# A helical minibinder on a penicillin-binding protein domain

The starting design was a 91-residue minibinder with three helices, set against a penicillin-binding protein transpeptidase domain-containing protein from Rhodobacterales. All structures and binding effects described here were computed, not measured.

Target sequence: MSSSSFMQVFGAATARLFALSGLVFFASGAVADPIDVSDTVAAAGVQVTASTIVVRRLSDNQMWVSNADRSNQRYSPASTSKIPHTLIALQTGVAQPDTVFEWDGKRRTFDGWNRDHSLSSAFPNSVVWVYQEIARRVGLAGMTEWLGRFDYGNAEAGTEATLTTYWLDDTLQISAVEQTDFLKRLSRRDLSLSDETYSAADTIMQSDAGDGWTMYSKTGWRFRRDGMDIGWYVGWLRCSAETYLFAFNLDMPDRSYVDLRRSTSYAVLEAMGAFDCP

Starting binder sequence: MEDKGGFTMEEQDDIYEGTIGYAFDLLQEYEKELEESGENLSEEERNEILKKKTKEDAIDVLKKRLGIEDPEYIEKILDDALDDLLDDHLN

Computed backbone of the complex, before any changes:
Amino acid sequence: MSSSSFMQVFGAATARLFALSGLVFFASGAVADPIDVSDTVAAAGVQVTASTIVVRRLSDNQMWVSNADRSNQRYSPASTSKIPHTLIALQTGVAQPDTVFEWDGKRRTFDGWNRDHSLSSAFPNSVVWVYQEIARRVGLAGMTEWLGRFDYGNAEAGTEATLTTYWLDDTLQISAVEQTDFLKRLSRRDLSLSDETYSAADTIMQSDAGDGWTMYSKTGWRFRRDGMDIGWYVGWLRCSAETYLFAFNLDMPDRSYVDLRRSTSYAVLEAMGAFDCP
Amino acid sequence: MEDKGGFTMEEQDDIYEGTIGYAFDLLQEYEKELEESGENLSEEERNEILKKKTKEDAIDVLKKRLGIEDPEYIEKILDDALDDLLDDHLN
């Protein structure tokens, strides 16, 4: 096929190509190069070489990226995995938004965890024991199958020994690009889930709102034994009829970097005009 | 927003998530070593050995990375994480 190699040899960016014969050919601005946002990341106080962010605009697939090489590197999702886990729980019927997960009576240091929880309370408070119970109720085969259906990173839940821990270690791994791929399918309702599951997920995962916009997001923090922890902030921003998917990760040498997960992501979205809603 | 360390709910989530991830990495290694030792231990004895060893190796690292000056406070958080992890390994 001579012409499939054809326009890979782009003599000029977009001017091909229209001496055409019967090929279906998409001429779309969505093939434009990603816009570099590394100056905004640096201005937020983050080392560009030790971080990455991917933002995608849903309407035209325009991308904004800082540190493109790192955007394809896989890391443990840590608690950002609560996004697919919540979907699985809702879709399989293991839980509804108001299903009560009864506290096991074991006193933990943080008082907010020493009580019954629902999906609606466990997601924003990152209540790990609730999500461990969800994994037990779904089971290893179910979790593995759903992660595969979602094409969620490496889709690895491991073995029965890792059933309630695989998102807390390096068993499950996903890149920033792959996070935005998954969030794009979620936002387009392209995961083969029920309307009820999608609607419940929107309610549960909403984290912030302003004039004309709503943020849906989850943080993560993976402590790594070999020195460098990874922080995450992933989600989607709805701004009137537009949606932006995003995934940010950075090296976190200590807790002073924790707030940079959200603040850097917001700074990039603000610089793009993503919060300016008609 | 009431706790002993003065942390917000969001900070509490971050602290615990980091602690449980680090503790799990250590716990996996020590579980493997203990199984290879061939000792005939009850589940309670096994869990106490694993918890003790993991705490001995984790507390100073977590204290520094989390910026928590009170060693008893970080130890309580680590106990919570290890108990949650070891309850899942009781089979």

Helix 1 supplied much of the interface, placing binder Glu17 against target Ser79 and pairing other acidic side chains with target arginines. Helix 2 rested on target Trp221 and Phe223. Helix 3 ran past the target loop bearing Arg108, Thr109 and Phe110.

Each round changed one binder residue in the parent sequence, meaning the best design up to that point.

## 1. M9L

Binder Met9, in helix 1, only grazed target Asn125. The change to leucine was predicted to be tolerated, with no gain to carry forward. Leucine made the same faint contact, suggesting that the shape of a hydrophobic side chain mattered little here.

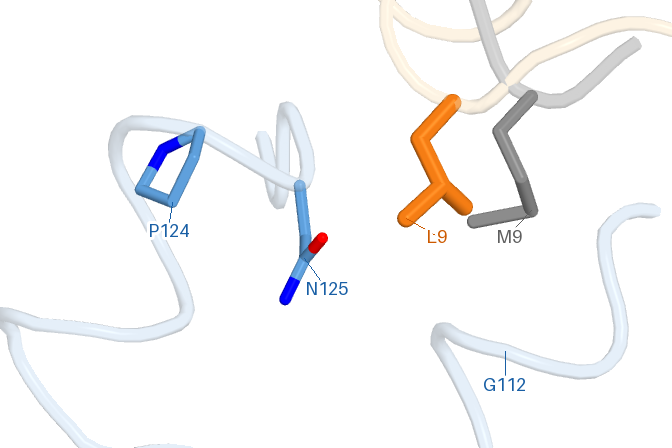
M9L near target Gly112, Pro124 and Asn125, with the old side chain in gray, the new one in orange and target residues in blue. These views use one predicted model apiece and draw its polar contacts as dashes; the text counts only contacts that most of the models share.

## 2. E17I

Binder Glu17, in helix 1, hydrogen-bonded to the side chain and backbone of target Ser79 and lay against Trp221. Isoleucine in its place ranked worse and was dropped.

The new side chain met target Val128 and Leu168 but could form no hydrogen bonds. Those nonpolar contacts probably did not compensate for leaving Ser79 without its polar partner.

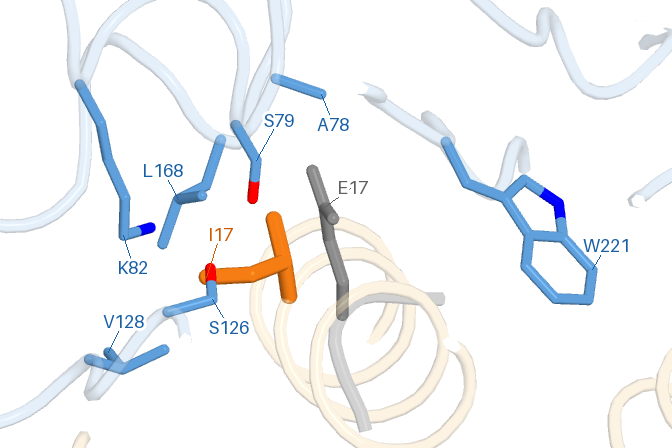
E17I among target Ser79, Lys82, Val128, Leu168 and Trp221.

## 3. D3F

Asp3, in the binder's opening loop, brushed target Phe110. With phenylalanine there, the design ranked about level with the parent sequence, which was retained. The ring found no lasting partner, and the salt bridge from binder Glu11 to target Arg255 disappeared. A nearby aromatic residue was apparently not enough to hold the new ring in place.

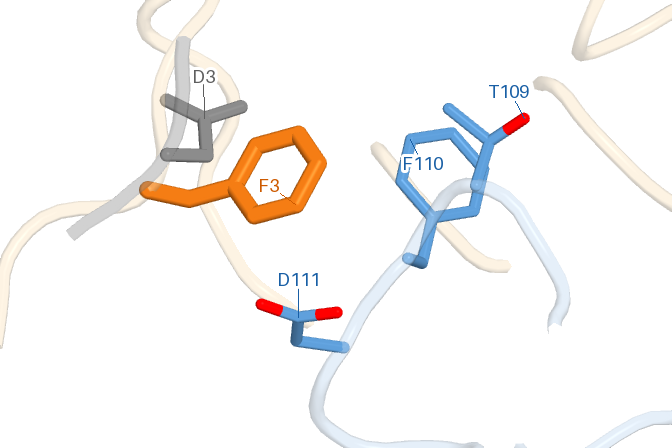
D3F with target Thr109, Phe110 and Asp111.

## 4. K76L

Binder Lys76, in helix 3, used its backbone to hydrogen-bond to target Thr109. Leucine was predicted to be tolerated, and the parent sequence stood. The bond survived, as a backbone interaction often can, and the new side chain leaned on Thr109, an addition seemingly too modest to matter.

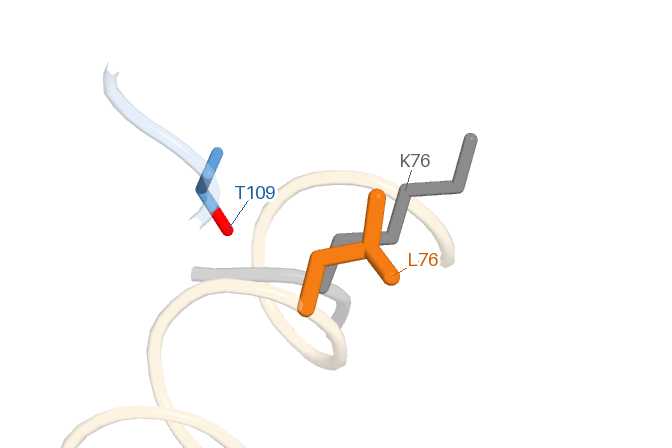
K76L beside target Thr109.

## 5. L85F

Farther along helix 3, binder Leu85 scarcely reached target Thr165. Phenylalanine left the ranking essentially unchanged and was not adopted. Its larger ring settled against Thr165, while the backbone of binder Leu66 lost a hydrogen bond to target Arg255. These effects may have been small or may have offset each other.

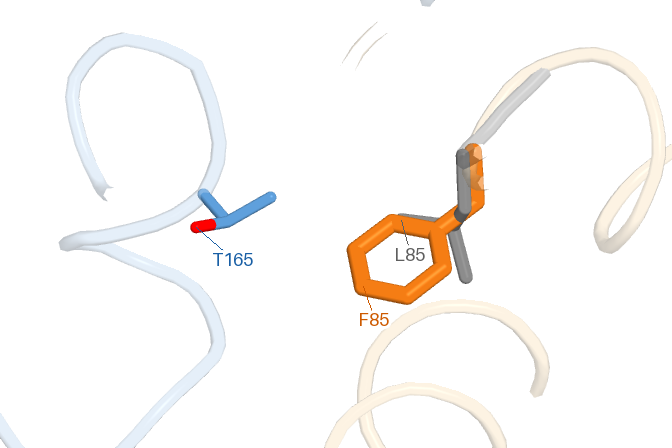
L85F beside target Thr165.

## 6. F7W

Phe7, in the binder's opening loop, lay against target Arg255. The tryptophan variant ranked about the same, so phenylalanine stayed. Tryptophan also rested on Arg255, and nearby hydrogen bonds were both gained and lost. Either flat aromatic face appeared to suit the arginine.

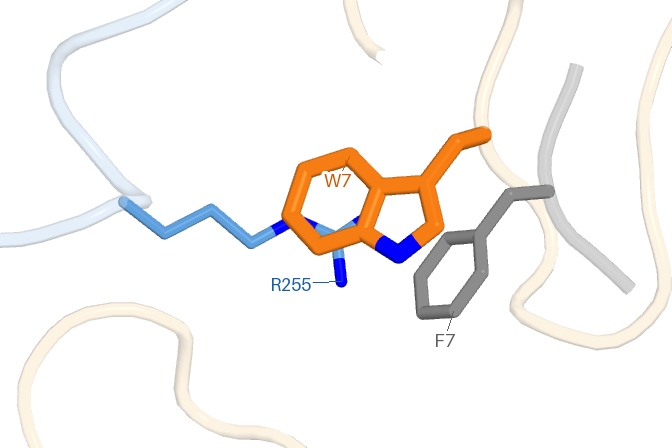
F7W beside target Arg255.

## 7. D14E

Binder Asp14, in helix 1, contacted target Trp221 and formed a salt bridge with Arg261. Lengthening it to glutamate was predicted to be advantageous, and D14E entered the parent sequence.

Glu14 kept both interactions and added a hydrogen bond to target Thr219. Binder Glu10 also bonded to Thr219, and binder Asp13 engaged target Trp113. The extra methylene probably let the carboxylate reach the strand carrying Thr219 without giving up its arginine.

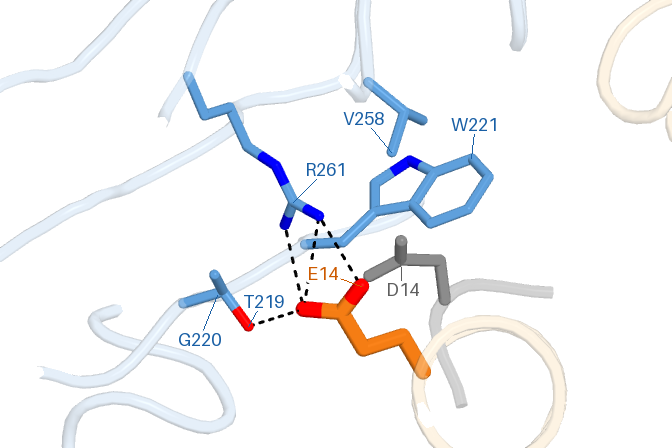
D14E among target Thr219, Trp221, Val258 and Arg261.

## 8. E14N

Binder Glu14, now touching target Thr219, Trp221 and Arg261, was changed to asparagine. The design ranked worse, and glutamate remained.

Asn14 still met Trp221, but it lost the bond to Thr219 and offered Arg261 a hydrogen bond in place of a salt bridge. Shorter reach and loss of charge probably both contributed. Binder Asp13 also traded target Trp113 for Ser79 and Lys82, so the effects extended beyond one side chain.

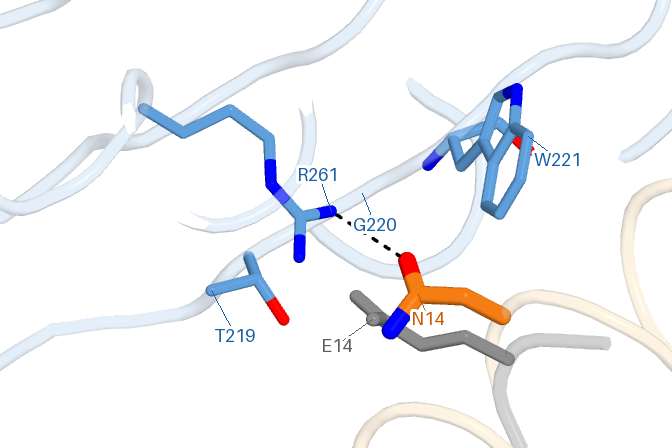
E14N with target Thr219, Gly220, Trp221 and Arg261.

## 9. D84H

In the parent sequence, Asp84 of binder helix 3 formed salt bridges with target Lys106 and Arg108. Replacing it with histidine gave a design that ranked better, and D84H was carried forward alongside D14E.

His84 gave up those bridges to sit against target Trp113 and hydrogen-bond to Gln132. Binder Tyr16 also gained hydrogen bonds to the backbone of target Thr109 and Phe110. Exposed salt bridges often contribute little in water, and a ring able to both pack and hydrogen-bond may have suited this site better.

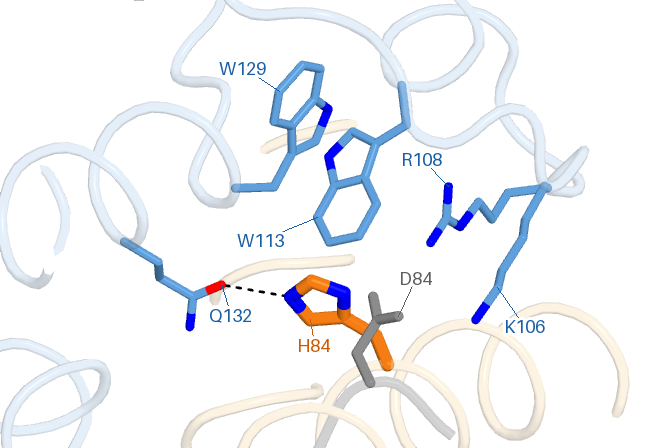
D84H among target Lys106, Arg108, Trp113 and Gln132.

## 10. G67L

Gly67, in the binder loop after helix 2, made only glancing contact with target Arg255. Leucine was predicted to be tolerated but did not displace the parent sequence. It lay against target Asp254 and Arg255, while binder Glu10 lost its salt bridge to target Arg262, possibly cancelling any benefit.

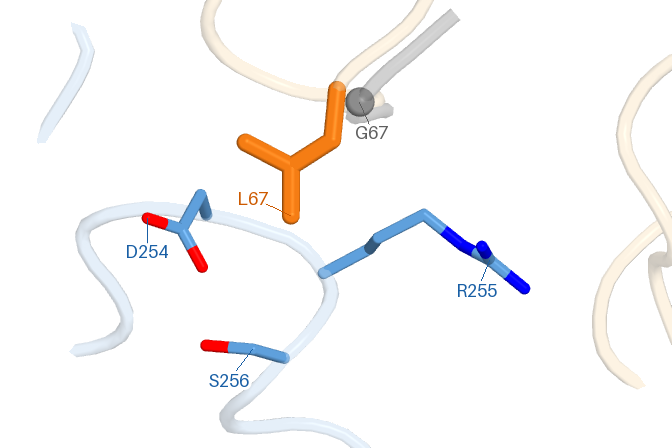
G67L near target Asp254, Arg255 and Ser256.

## 11. H89N

Binder His89, near the end of helix 3, skimmed target Ala161. Asparagine made no appreciable difference to the ranking and was not kept. It lightly touched target Arg136 instead, and binder Asp88 lost its hydrogen bond to target Thr164. The position seemed too peripheral to have much influence.

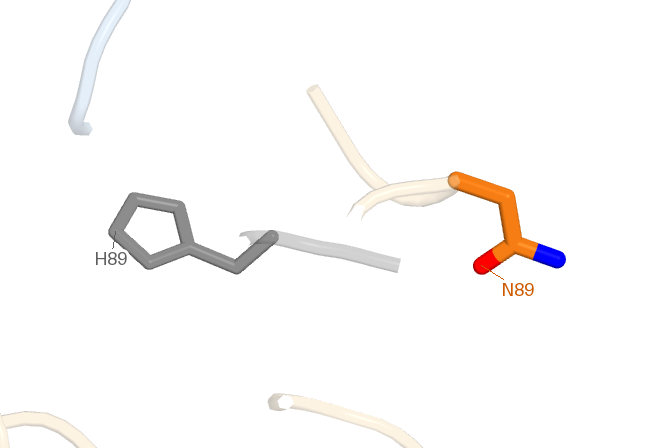
H89N with the old binder overlaid on the new pose and no target residue near enough to draw.

## 12. E14D

Binder Glu14 still linked target Thr219, Trp221 and Arg261 when it was returned to aspartate, this time with His84 present. The change was predicted to be strongly damaging, and the parent sequence kept glutamate.

Asp14 held on to Trp221 and the Arg261 salt bridge but lost the Thr219 hydrogen bond. Along helix 1, binder Glu10 lost its salt bridge to target Lys218, and binder Glu11 and Ile15 lost their packing against target Val258 and Trp221, respectively. With charge unchanged, reach was the likely cause, as in round 7. The contacts did not fully explain why the difference was larger here.

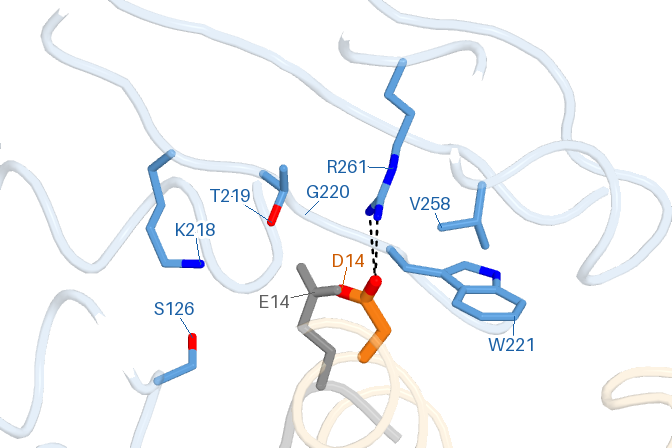
E14D among target Lys218, Thr219, Trp221, Val258 and Arg261.

## 13. R65K

Binder Arg65, in helix 2, rested on target Trp221 and Phe223, formed a salt bridge with Asp229, and hydrogen-bonded to the backbones of Arg224 and Arg255. Lysine ranked about equally, leaving the parent sequence as it was. It preserved all these contacts except the one with Trp221, suggesting that either long, positively charged side chain could serve.

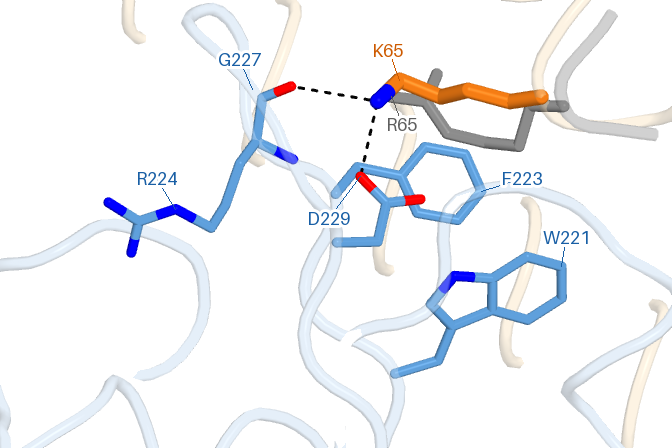
R65K among target Trp221, Phe223, Arg224 and Asp229.

## 14. M9E

Binder Met9 now lay at the fringe of target Gly112, Arg115 and Asn125. Glutamate was predicted to be tolerated, without earning a place in the parent sequence. It contacted Gly112 and formed a salt bridge with Arg115, a pairing perhaps too exposed to water to add much.

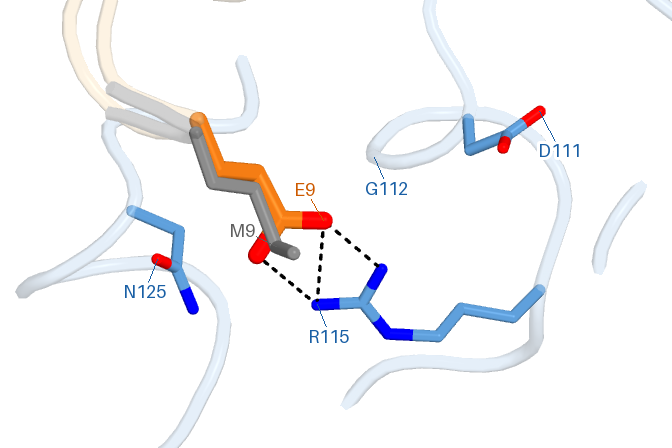
M9E near target Gly112, Arg115 and Asn125.

## The final design and what the predictions favored

The best design combined D14E and D84H. It ranked far better than the starting design, and its interface was predicted with confidence.

Final binder sequence: MEDKGGFTMEEQDEIYEGTIGYAFDLLQEYEKELEESGENLSEEERNEILKKKTKEDAIDVLKKRLGIEDPEYIEKILDDALDHLLDDHLN

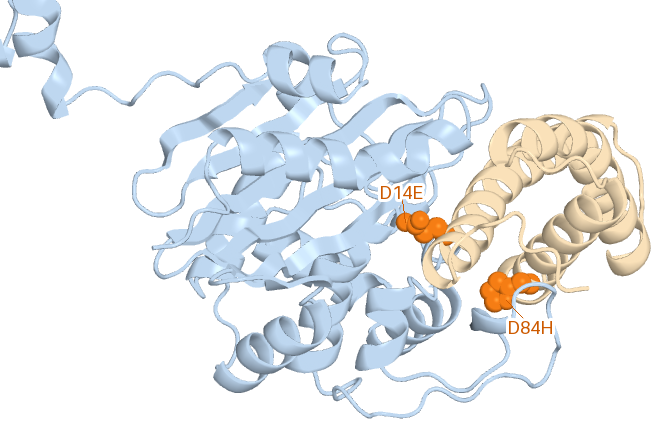
The final complex, with the target in pale blue, the binder in pale orange and the side chains introduced by D14E and D84H as orange spheres.

The predictions favored an acidic helix 1 with well-placed carboxylates. Binder position 14 did best with glutamate, which reached target Thr219 as well as Arg261. At position 17, glutamate was preferred to isoleucine, and it finished paired with target Ser79 and Lys82. On helix 3, position 84 favored histidine, set against target Trp113 and Gln132, over aspartate.

Around these positions, either phenylalanine or tryptophan served at binder position 7 against target Arg255, and either arginine or lysine at position 65 against target Asp229. Binder Ile15, Tyr16 and Tyr22 covered the target's aromatic residues, although none was varied.

The changes to avoid, on these predictions, were a shorter side chain at position 14, charged or not, and a hydrophobic one such as isoleucine at position 17. Extra hydrophobic contact or an added salt bridge at the margins brought no clear predicted gain.